An aspartate in a loop of this target, a bacterial DUF5615 domain-containing protein, faces a cluster of arginines on the starting binder. The site around it mixes further acidic side chains with small nonpolar ones, and the binder, a 65-residue minibinder, meets it mainly through two helices. Every structure and outcome here comes from computation, and nothing has been measured.

The target sequence: MAKIKFYFDEHMPRVVQTALMERGYVVIMAVDVDMVGRDDDTEHLPYAAEHDAVIFTRDSPFAGRTMQRTDHVGLICWTGRDDDFRGMIRVLVEFADNHEAEEVVGQVFWLKP

The starting binder: QIDPGSPRARRIRARLIGILAQILAKPNLSPAERIMAKSVIRRIGRVSGRELTPAEIDRTLERLQ

Predicted starting complex, target first:
Amino acid sequence: MAKIKFYFDEHMPRVVQTALMERGYVVIMAVDVDMVGRDDDTEHLPYAAEHDAVIFTRDSPFAGRTMQRTDHVGLICWTGRDDDFRGMIRVLVEFADNHEAEEVVGQVFWLKP
Amino acid sequence: QIDPGSPRARRIRARLIGILAQILAKPNLSPAERIMAKSVIRRIGRVSGRELTPAEIDRTLERLQ
């Protein structure tokens, strides 16, 4: 089974990506791979699946729709403050430490500090 | 890594097989649905201790349709 990788949508902070990468995690950002402005359900979800990465977003409507399906590789919706970068880092490290990539397929997690 | 024969690995594999079956319940998959199915096939391989090649994943998907 594989270590968790993350896919950040364009609204998630680069400082959190940098901190996770310093800790040895793979973090793909939508802003780095020409995915900004593309459809969440038909483009971001398949992209994350193709790259075996769990989506990290604050888009609650998107997360809610994703709960209604299992054909995705996992999604984390952040429900804390938009500027709580330390909380995001702590929560994502803890998530990756307690899960293998294969076991979170088809699941949506609602996380806060 | 988890032992592929362990109860945990077997439960994860069974769940992934169930998800794949749900995706394949349709007669015609969209491009996005094909990507999802391939990702699930790759994950089933990994939980079984096998890193499938892209060609093996493609053949598996075609056989299941």
């Amino acid at each position: 089974m594989a270590k968790i990788k993350f896919y950040f949508d364009e609204h998630m902070p680069r400082v959190v990506q940098t901190a996770l990468m310093e800790r040895g995690y793979v973090v793909i950002m939508a802003v780095d791979v020409d995915m900004v402005g593309r459809d969440d359900d038909t483009e971001h979800l398949p992209y994350a699946a193709e790259h075996d990465a769990v989506i990290f977003t604050r888009d609650s409507p998107f997360a809610g729709r994703t709960m209604q399906r299992t054909d995705h590789v996992g999604l984390i919706c952040w429900t804390g403050r938009d500027d709580d970068f330390r909380g995001m880092i702590r929560v994502l490290v803890e998530f990756a430490d307690n899960h293998e990539a294969e076991e979170v397929v088809g699941q949506v997690f609602w996380l806060k500090p | 890594q988890i032992d592929p024969g362990s109860p945990r690995a077997r439960r994860i594999r069974a769940r992934l097989i169930g998800i794949l079956a749900q995706i394949l319940a349709k007669p015609n998959l969209s491009p996005a649905e094909r990507i999802m199915a391939k990702s699930v096939i790759r994950r089933i391989g990994r939980v079984s201790g096998r890193e499938l090649t892209p060609a093996e994943i493609d053949r598996t998907l075609e056989r299941l349709q």

That aspartate is target D52, and the arginines are binder R42, R43 and R46 in helix 2. The same helix lies against target P46 and A49, while helix 1 passes target T70 and V105. Each round alters the working design, meaning the best so far, and is judged against it.

## Round 1: Q1V, I19E and A32L

Binder Q1, in the opening loop, rests on target M1. I19 in helix 1 lies against target T70 and V105, and A32 in helix 2 meets target P46. Together the changes are strongly disfavored by the calculation, and the starting design stays.

No reliable complex emerges. Putting a charge against the nonpolar target V105 is a plausible cause, but the other changes may share the blame.

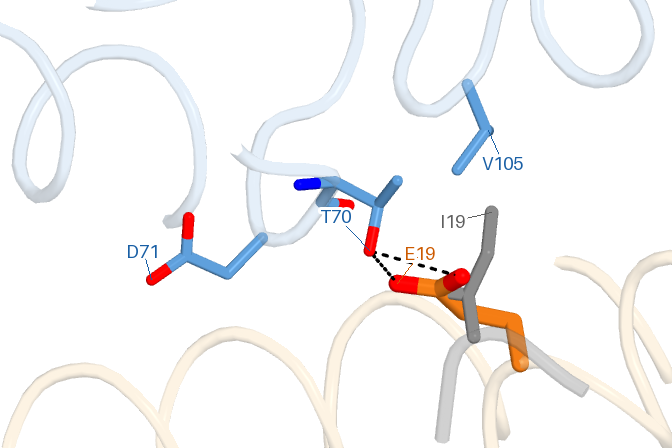
I19E beside target T70, D71 and V105, with the old side chain in gray, the new one in orange and target residues in blue. These views use one predicted model apiece and draw its polar contacts as dashes; the discussion ignores those that don't recur across predictions.

## Round 2: Q1M

Methionine replaces the binder's first glutamine, which touches target M1. The calculation is indifferent, so the change is set aside. The new side chain only grazes target M1, suggesting that its nonpolar surface finds little use there.

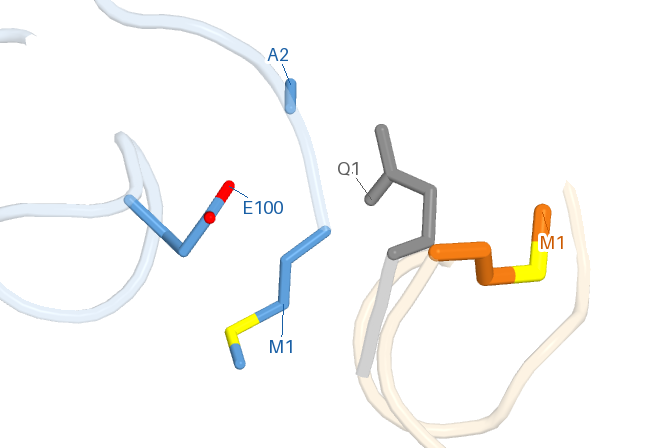
Q1M near target M1, A2 and E100.

## Round 3: Q1L

The same glutamine, against target M1, now becomes leucine. This is neither favored nor disfavored, and Q1 remains. Leucine does keep the contact, but a chain end is often mobile, so packing there probably counts for little.

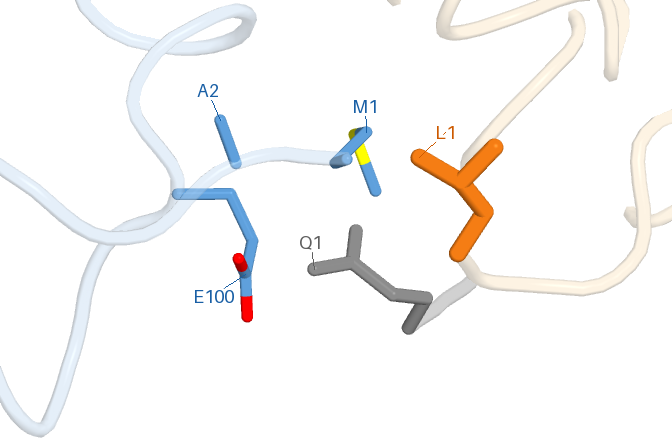
Q1L with target M1, A2 and E100.

## Round 4: M36I

Binder M36, in helix 2, reaches target A49, D71 and H72. Isoleucine in its place is favored by the calculation and enters the working design.

I36 sits against target P46 and D71. A shorter, branched side chain has less freedom to lose on binding and may fit the proline ring better. The gain comes even though binder E33 now lies near the similarly charged target D71.

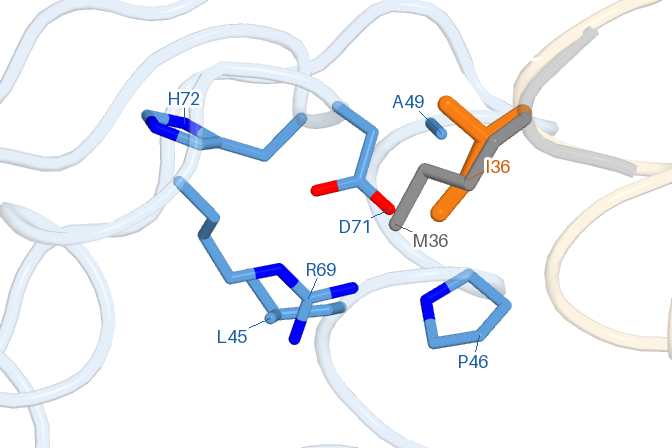
M36I among target P46, A49, D71 and H72.

## Round 5: A32M

Early in helix 2, binder A32 sets its methyl group against target P46. The calculation disfavors methionine here, and alanine stays. M32 keeps that contact and extends to target T42, so touching more of the target is not enough. The space may suit only a small residue.

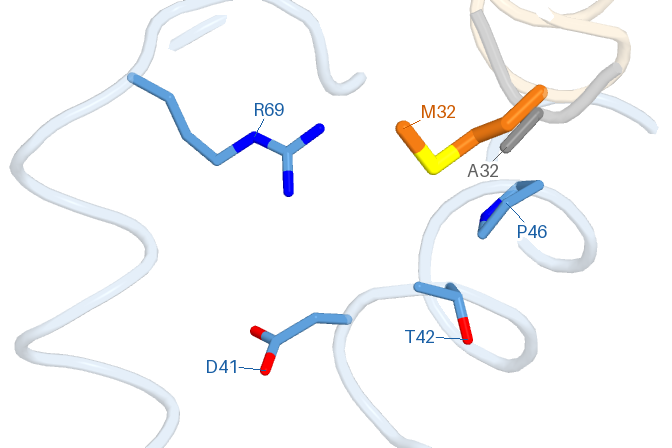
A32M beside target T42 and P46.

## Round 6: A32Q

Glutamine takes the place of the same alanine on target P46. It too is disfavored and is dropped.

Q32 touches target T42 and P46 and hydrogen bonds to the T42 backbone. Since both a polar and a nonpolar replacement lose ground, length or flexibility seems a likelier problem than polarity.

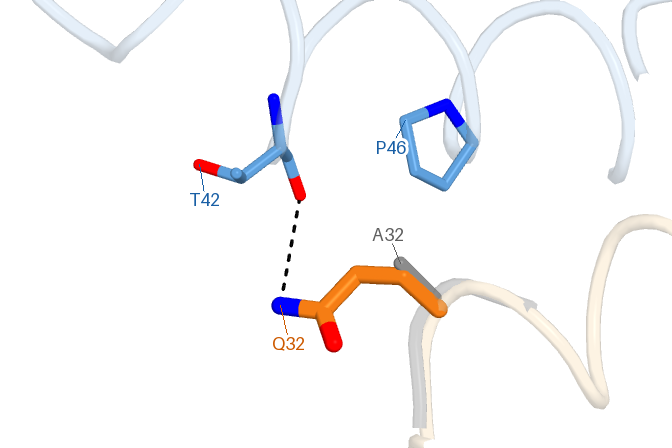
A32Q with target T42 and P46.

## Round 7: G18P, I36R and R43Q

Binder G18, in helix 1, has no lasting target contact, while I36 meets target P46 and D71. Binder R43 forms a salt bridge with target D52, lies against V73, E102 and V105, and hydrogen bonds to the A101 backbone. The calculation disfavors the set by a wide margin, and none of it is kept.

R36 pairs with target D71 and bonds to its backbone, but leaves P46 and approaches the positive R69. Binder Q43 and S39 both hydrogen bond to target D52. P18 stays clear of the target, yet proline lacks the backbone NH a helix relies on and may distort helix 1. These effects cannot be separated.

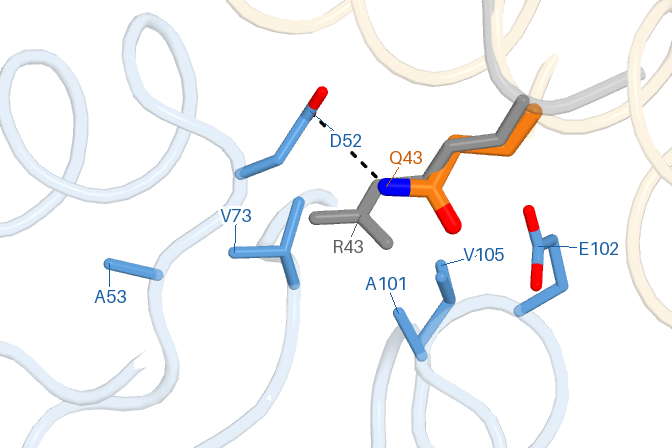
R43Q among target D52, V73, A101, E102 and V105.

## Round 8: I23E

Binder I23, in helix 1, leans on target D71 and here becomes glutamate. This single change is heavily disfavored, so isoleucine remains. The binder can no longer be placed on the target with confidence, probably because the new carboxylate repels that of D71.

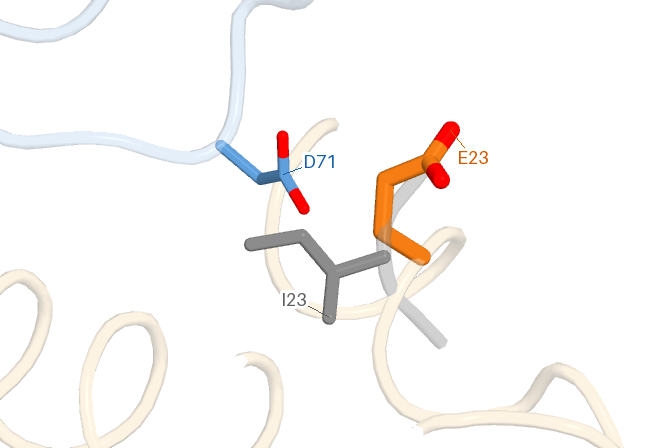
I23E near target D71, with the variant overlaid on the earlier design's pose.

## Round 9: R43A

Alanine replaces binder R43, the helix 2 arginine that pairs with target D52 and also contacts V73, A101, E102 and V105. The calculation favors this strongly, and A43 joins the working design.

Alanine touches only target E102. Elsewhere, binder E33 is no longer close to target D71, and binder S39 loses its hydrogen bond to the target A49 backbone. The contacts alone hardly explain so large a gain. Perhaps burying a long, charged side chain beside valines costs more than its salt bridge returns, especially with binder R42 and R46 already serving D52.

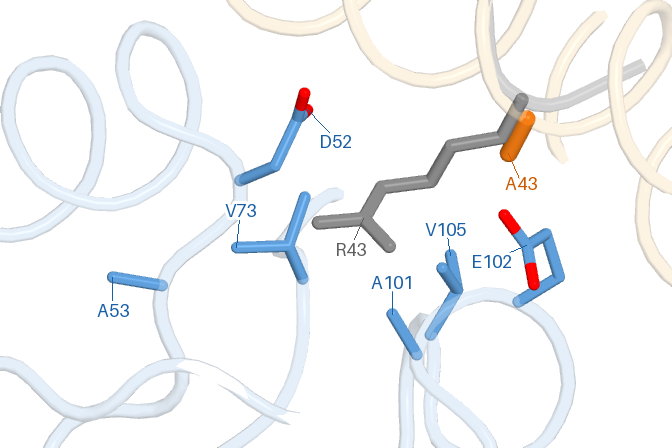
R43A with target D52, V73, A101, E102 and V105.

## Round 10: Q1S

Binder Q1, which by now has no consistent target contact, becomes serine. The result is level with the working design, which stays as it is. S1 hydrogen bonds to the backbone of target M1, but a bond at a chain end may merely replace one with water.

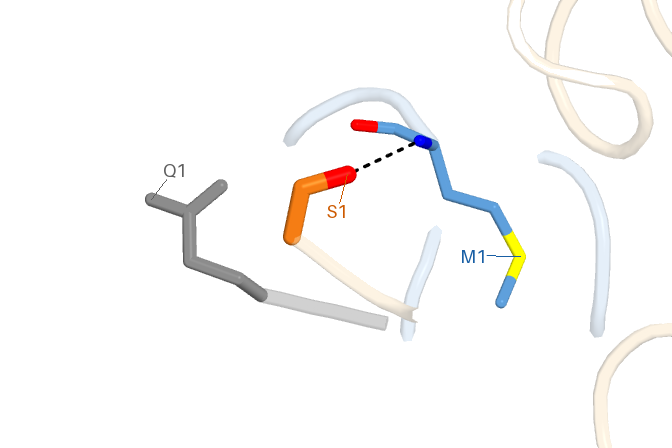
Q1S beside target M1.

## Round 11: Q1S, I2M and S39A

Binder Q1 lies free of the target, its loop neighbour I2 touches target M1, and S39 in helix 2 rests on target A49. This combination is favored by the calculation, and all three changes carry forward.

The contacts look much the same: binder S1 is free, M2 meets target M1, and A39 meets target A49. Alanine stabilizes helices better than serine, whose hydrogen bond was already lost, so S39A is a reasonable candidate. Q1S was neutral alone, but neither S39A nor I2M is tested separately.

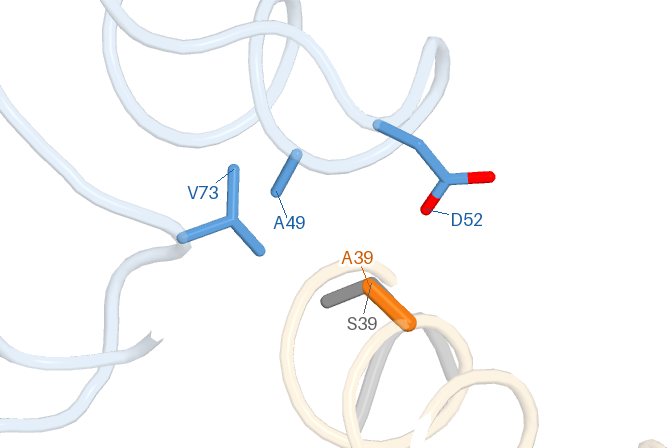
S39A near target A49, D52 and V73.

## Round 12: R15A, I19V and I35M

In helix 1, binder R15 hydrogen bonds to the backbone of target E103 and V105, and I19 spans target T70 and V105. In helix 2, I35 covers target P46 and E50. The calculation disfavors the trio, leaving the working design unchanged.

A15 no longer holds the target, V19 reaches only T70, and M35 keeps the isoleucine's partners. Binder R8 also loses a salt bridge with target E100. A loosened helix 1 is the likely cost, though no single change is isolated.

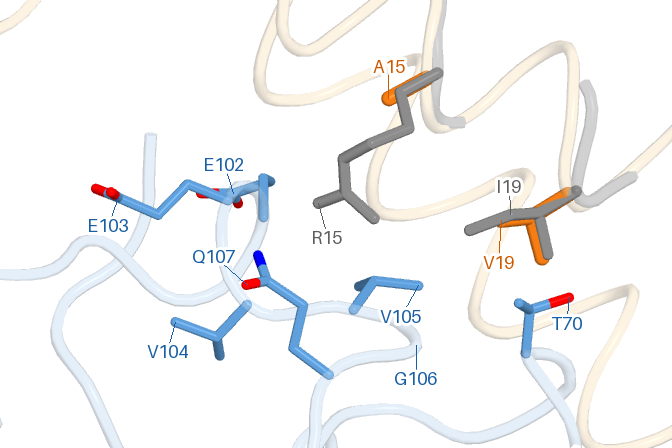
I19V and R15A with target T70, E103 and V105.

## Round 13: A43R

Binder A43, touching target E102, returns to arginine. The reversal is disfavored, and alanine is retained.

R43 regains its salt bridge with target D52 and lies against V73 and E102, while binder R46 picks up target A2. As in round 9, the better-connected residue fares worse, which supports the idea that bulk or buried charge is costly here.

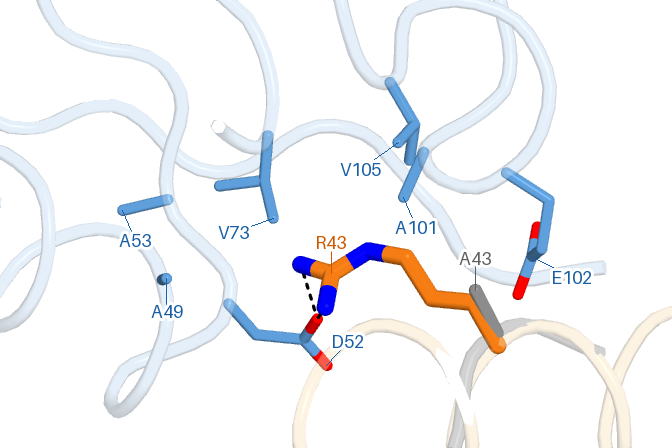
A43R among target D52, V73 and E102.

## Round 14: I35V

Valine shortens binder I35, which sits on target P46 and E50. The calculation shows no real preference, so I35 stays. V35 reaches both partners, suggesting that isoleucine's extra carbon is dispensable.

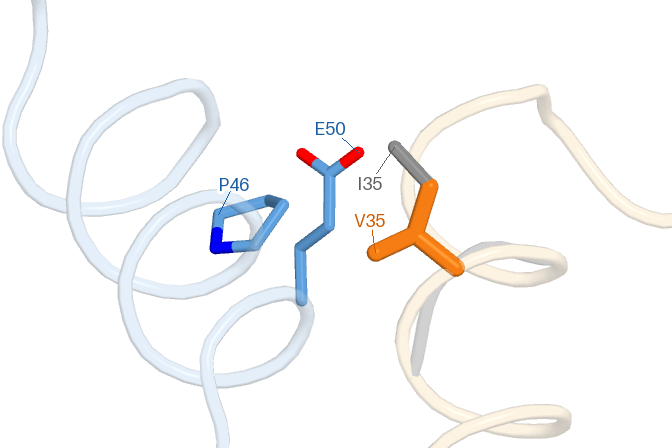
I35V against target P46 and E50.

## Round 15: I19L, I35H and A39W

Binder I19 contacts target T70 and V105, I35 contacts target P46 and E50, and A39 contacts target A49. Disfavored by the calculation, this variant is not carried forward.

L19 keeps its partners, but H35 trades its packing for hydrogen bonds to target D52 and the A49 backbone. W39 stretches across target D52, V73, A101, E102 and V105. Helix 1 shifts its contacts too: R15 and Q22 gain some, while R8, I12 and L16 lose target E100, M1 and V105 respectively. The bulky tryptophan may push the binder into a poorer seating, although the other changes could contribute.

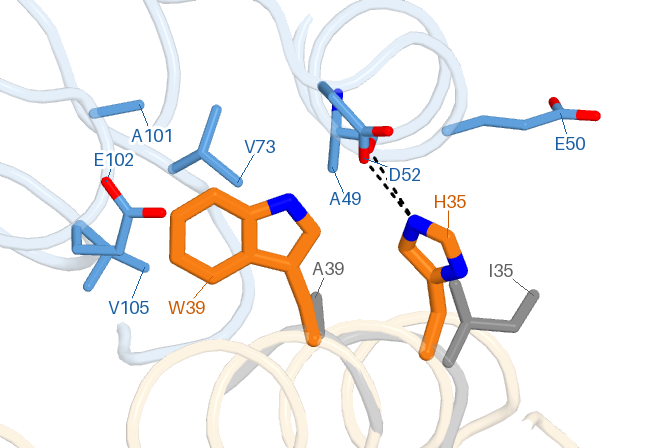
A39W and I35H near target A49, D52, V73 and E102, with the old binder overlaid on the new pose.

## Round 16: R15W, I36H and R42Y

Binder R15 bonds to the target backbone at E103 and V105, and I36 rests on target P46 and D71. Binder R42 pairs with target D52 and bonds to the backbone of A49 and E50. The calculation sharply disfavors these changes, and they are discarded.

There is no dependable model of the complex to inspect. Aromatic rings probably cannot reproduce the arginines' hydrogen bonds, but the histidine may also matter.

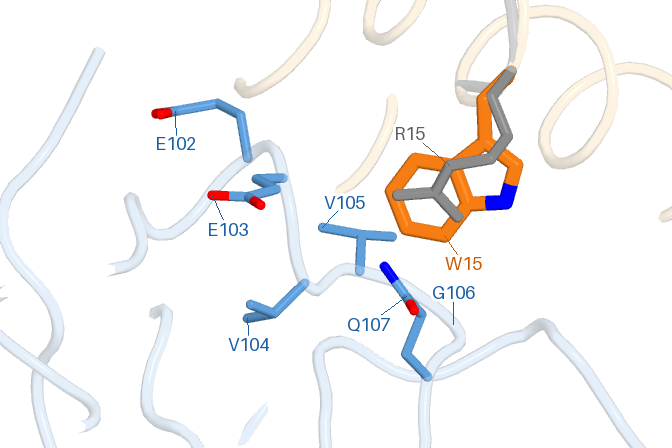
R15W near target E103, V105 and Q107, with the variant overlaid on the earlier design's pose.

## What the predictions favor

The best design in the series is that of round 11, which the calculation strongly favors over the start. It carries Q1S, I2M, M36I, S39A and R43A.

Its sequence: SMDPGSPRARRIRARLIGILAQILAKPNLSPAERIIAKAVIRAIGRVSGRELTPAEIDRTLERLQ

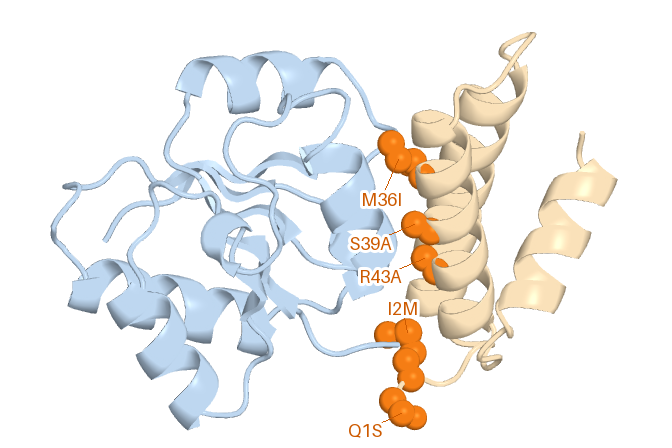
The whole final complex, with the target in pale blue, the binder in pale orange and side chains that differ from the start as orange spheres.

The predictions favor compact nonpolar side chains along both binder helices: L16 and I19 at target V105, I23 at target D71, and I35 and I36 at target P46, with valine serving about as well at 35. They favor alanine at binder positions 32 and 43, and perhaps at 39, where it was tested only in combination. Position 1 matters little.

In the favored model, binder R15 and R42 hydrogen bond to the target backbone, R42 and R46 pair with target D52, and R8 pairs with target E100 and E103. These arginines look worth keeping, though none was changed alone.

The predictions argue against an acid facing target D71, long side chains at binder position 32 and arginine at 43. Combined changes also cast doubt on proline in helix 1, charge at 19 and bulk at 39. At this acidic site, an extra salt bridge does not guarantee better predicted binding, and a small side chain can outrank one that touches more.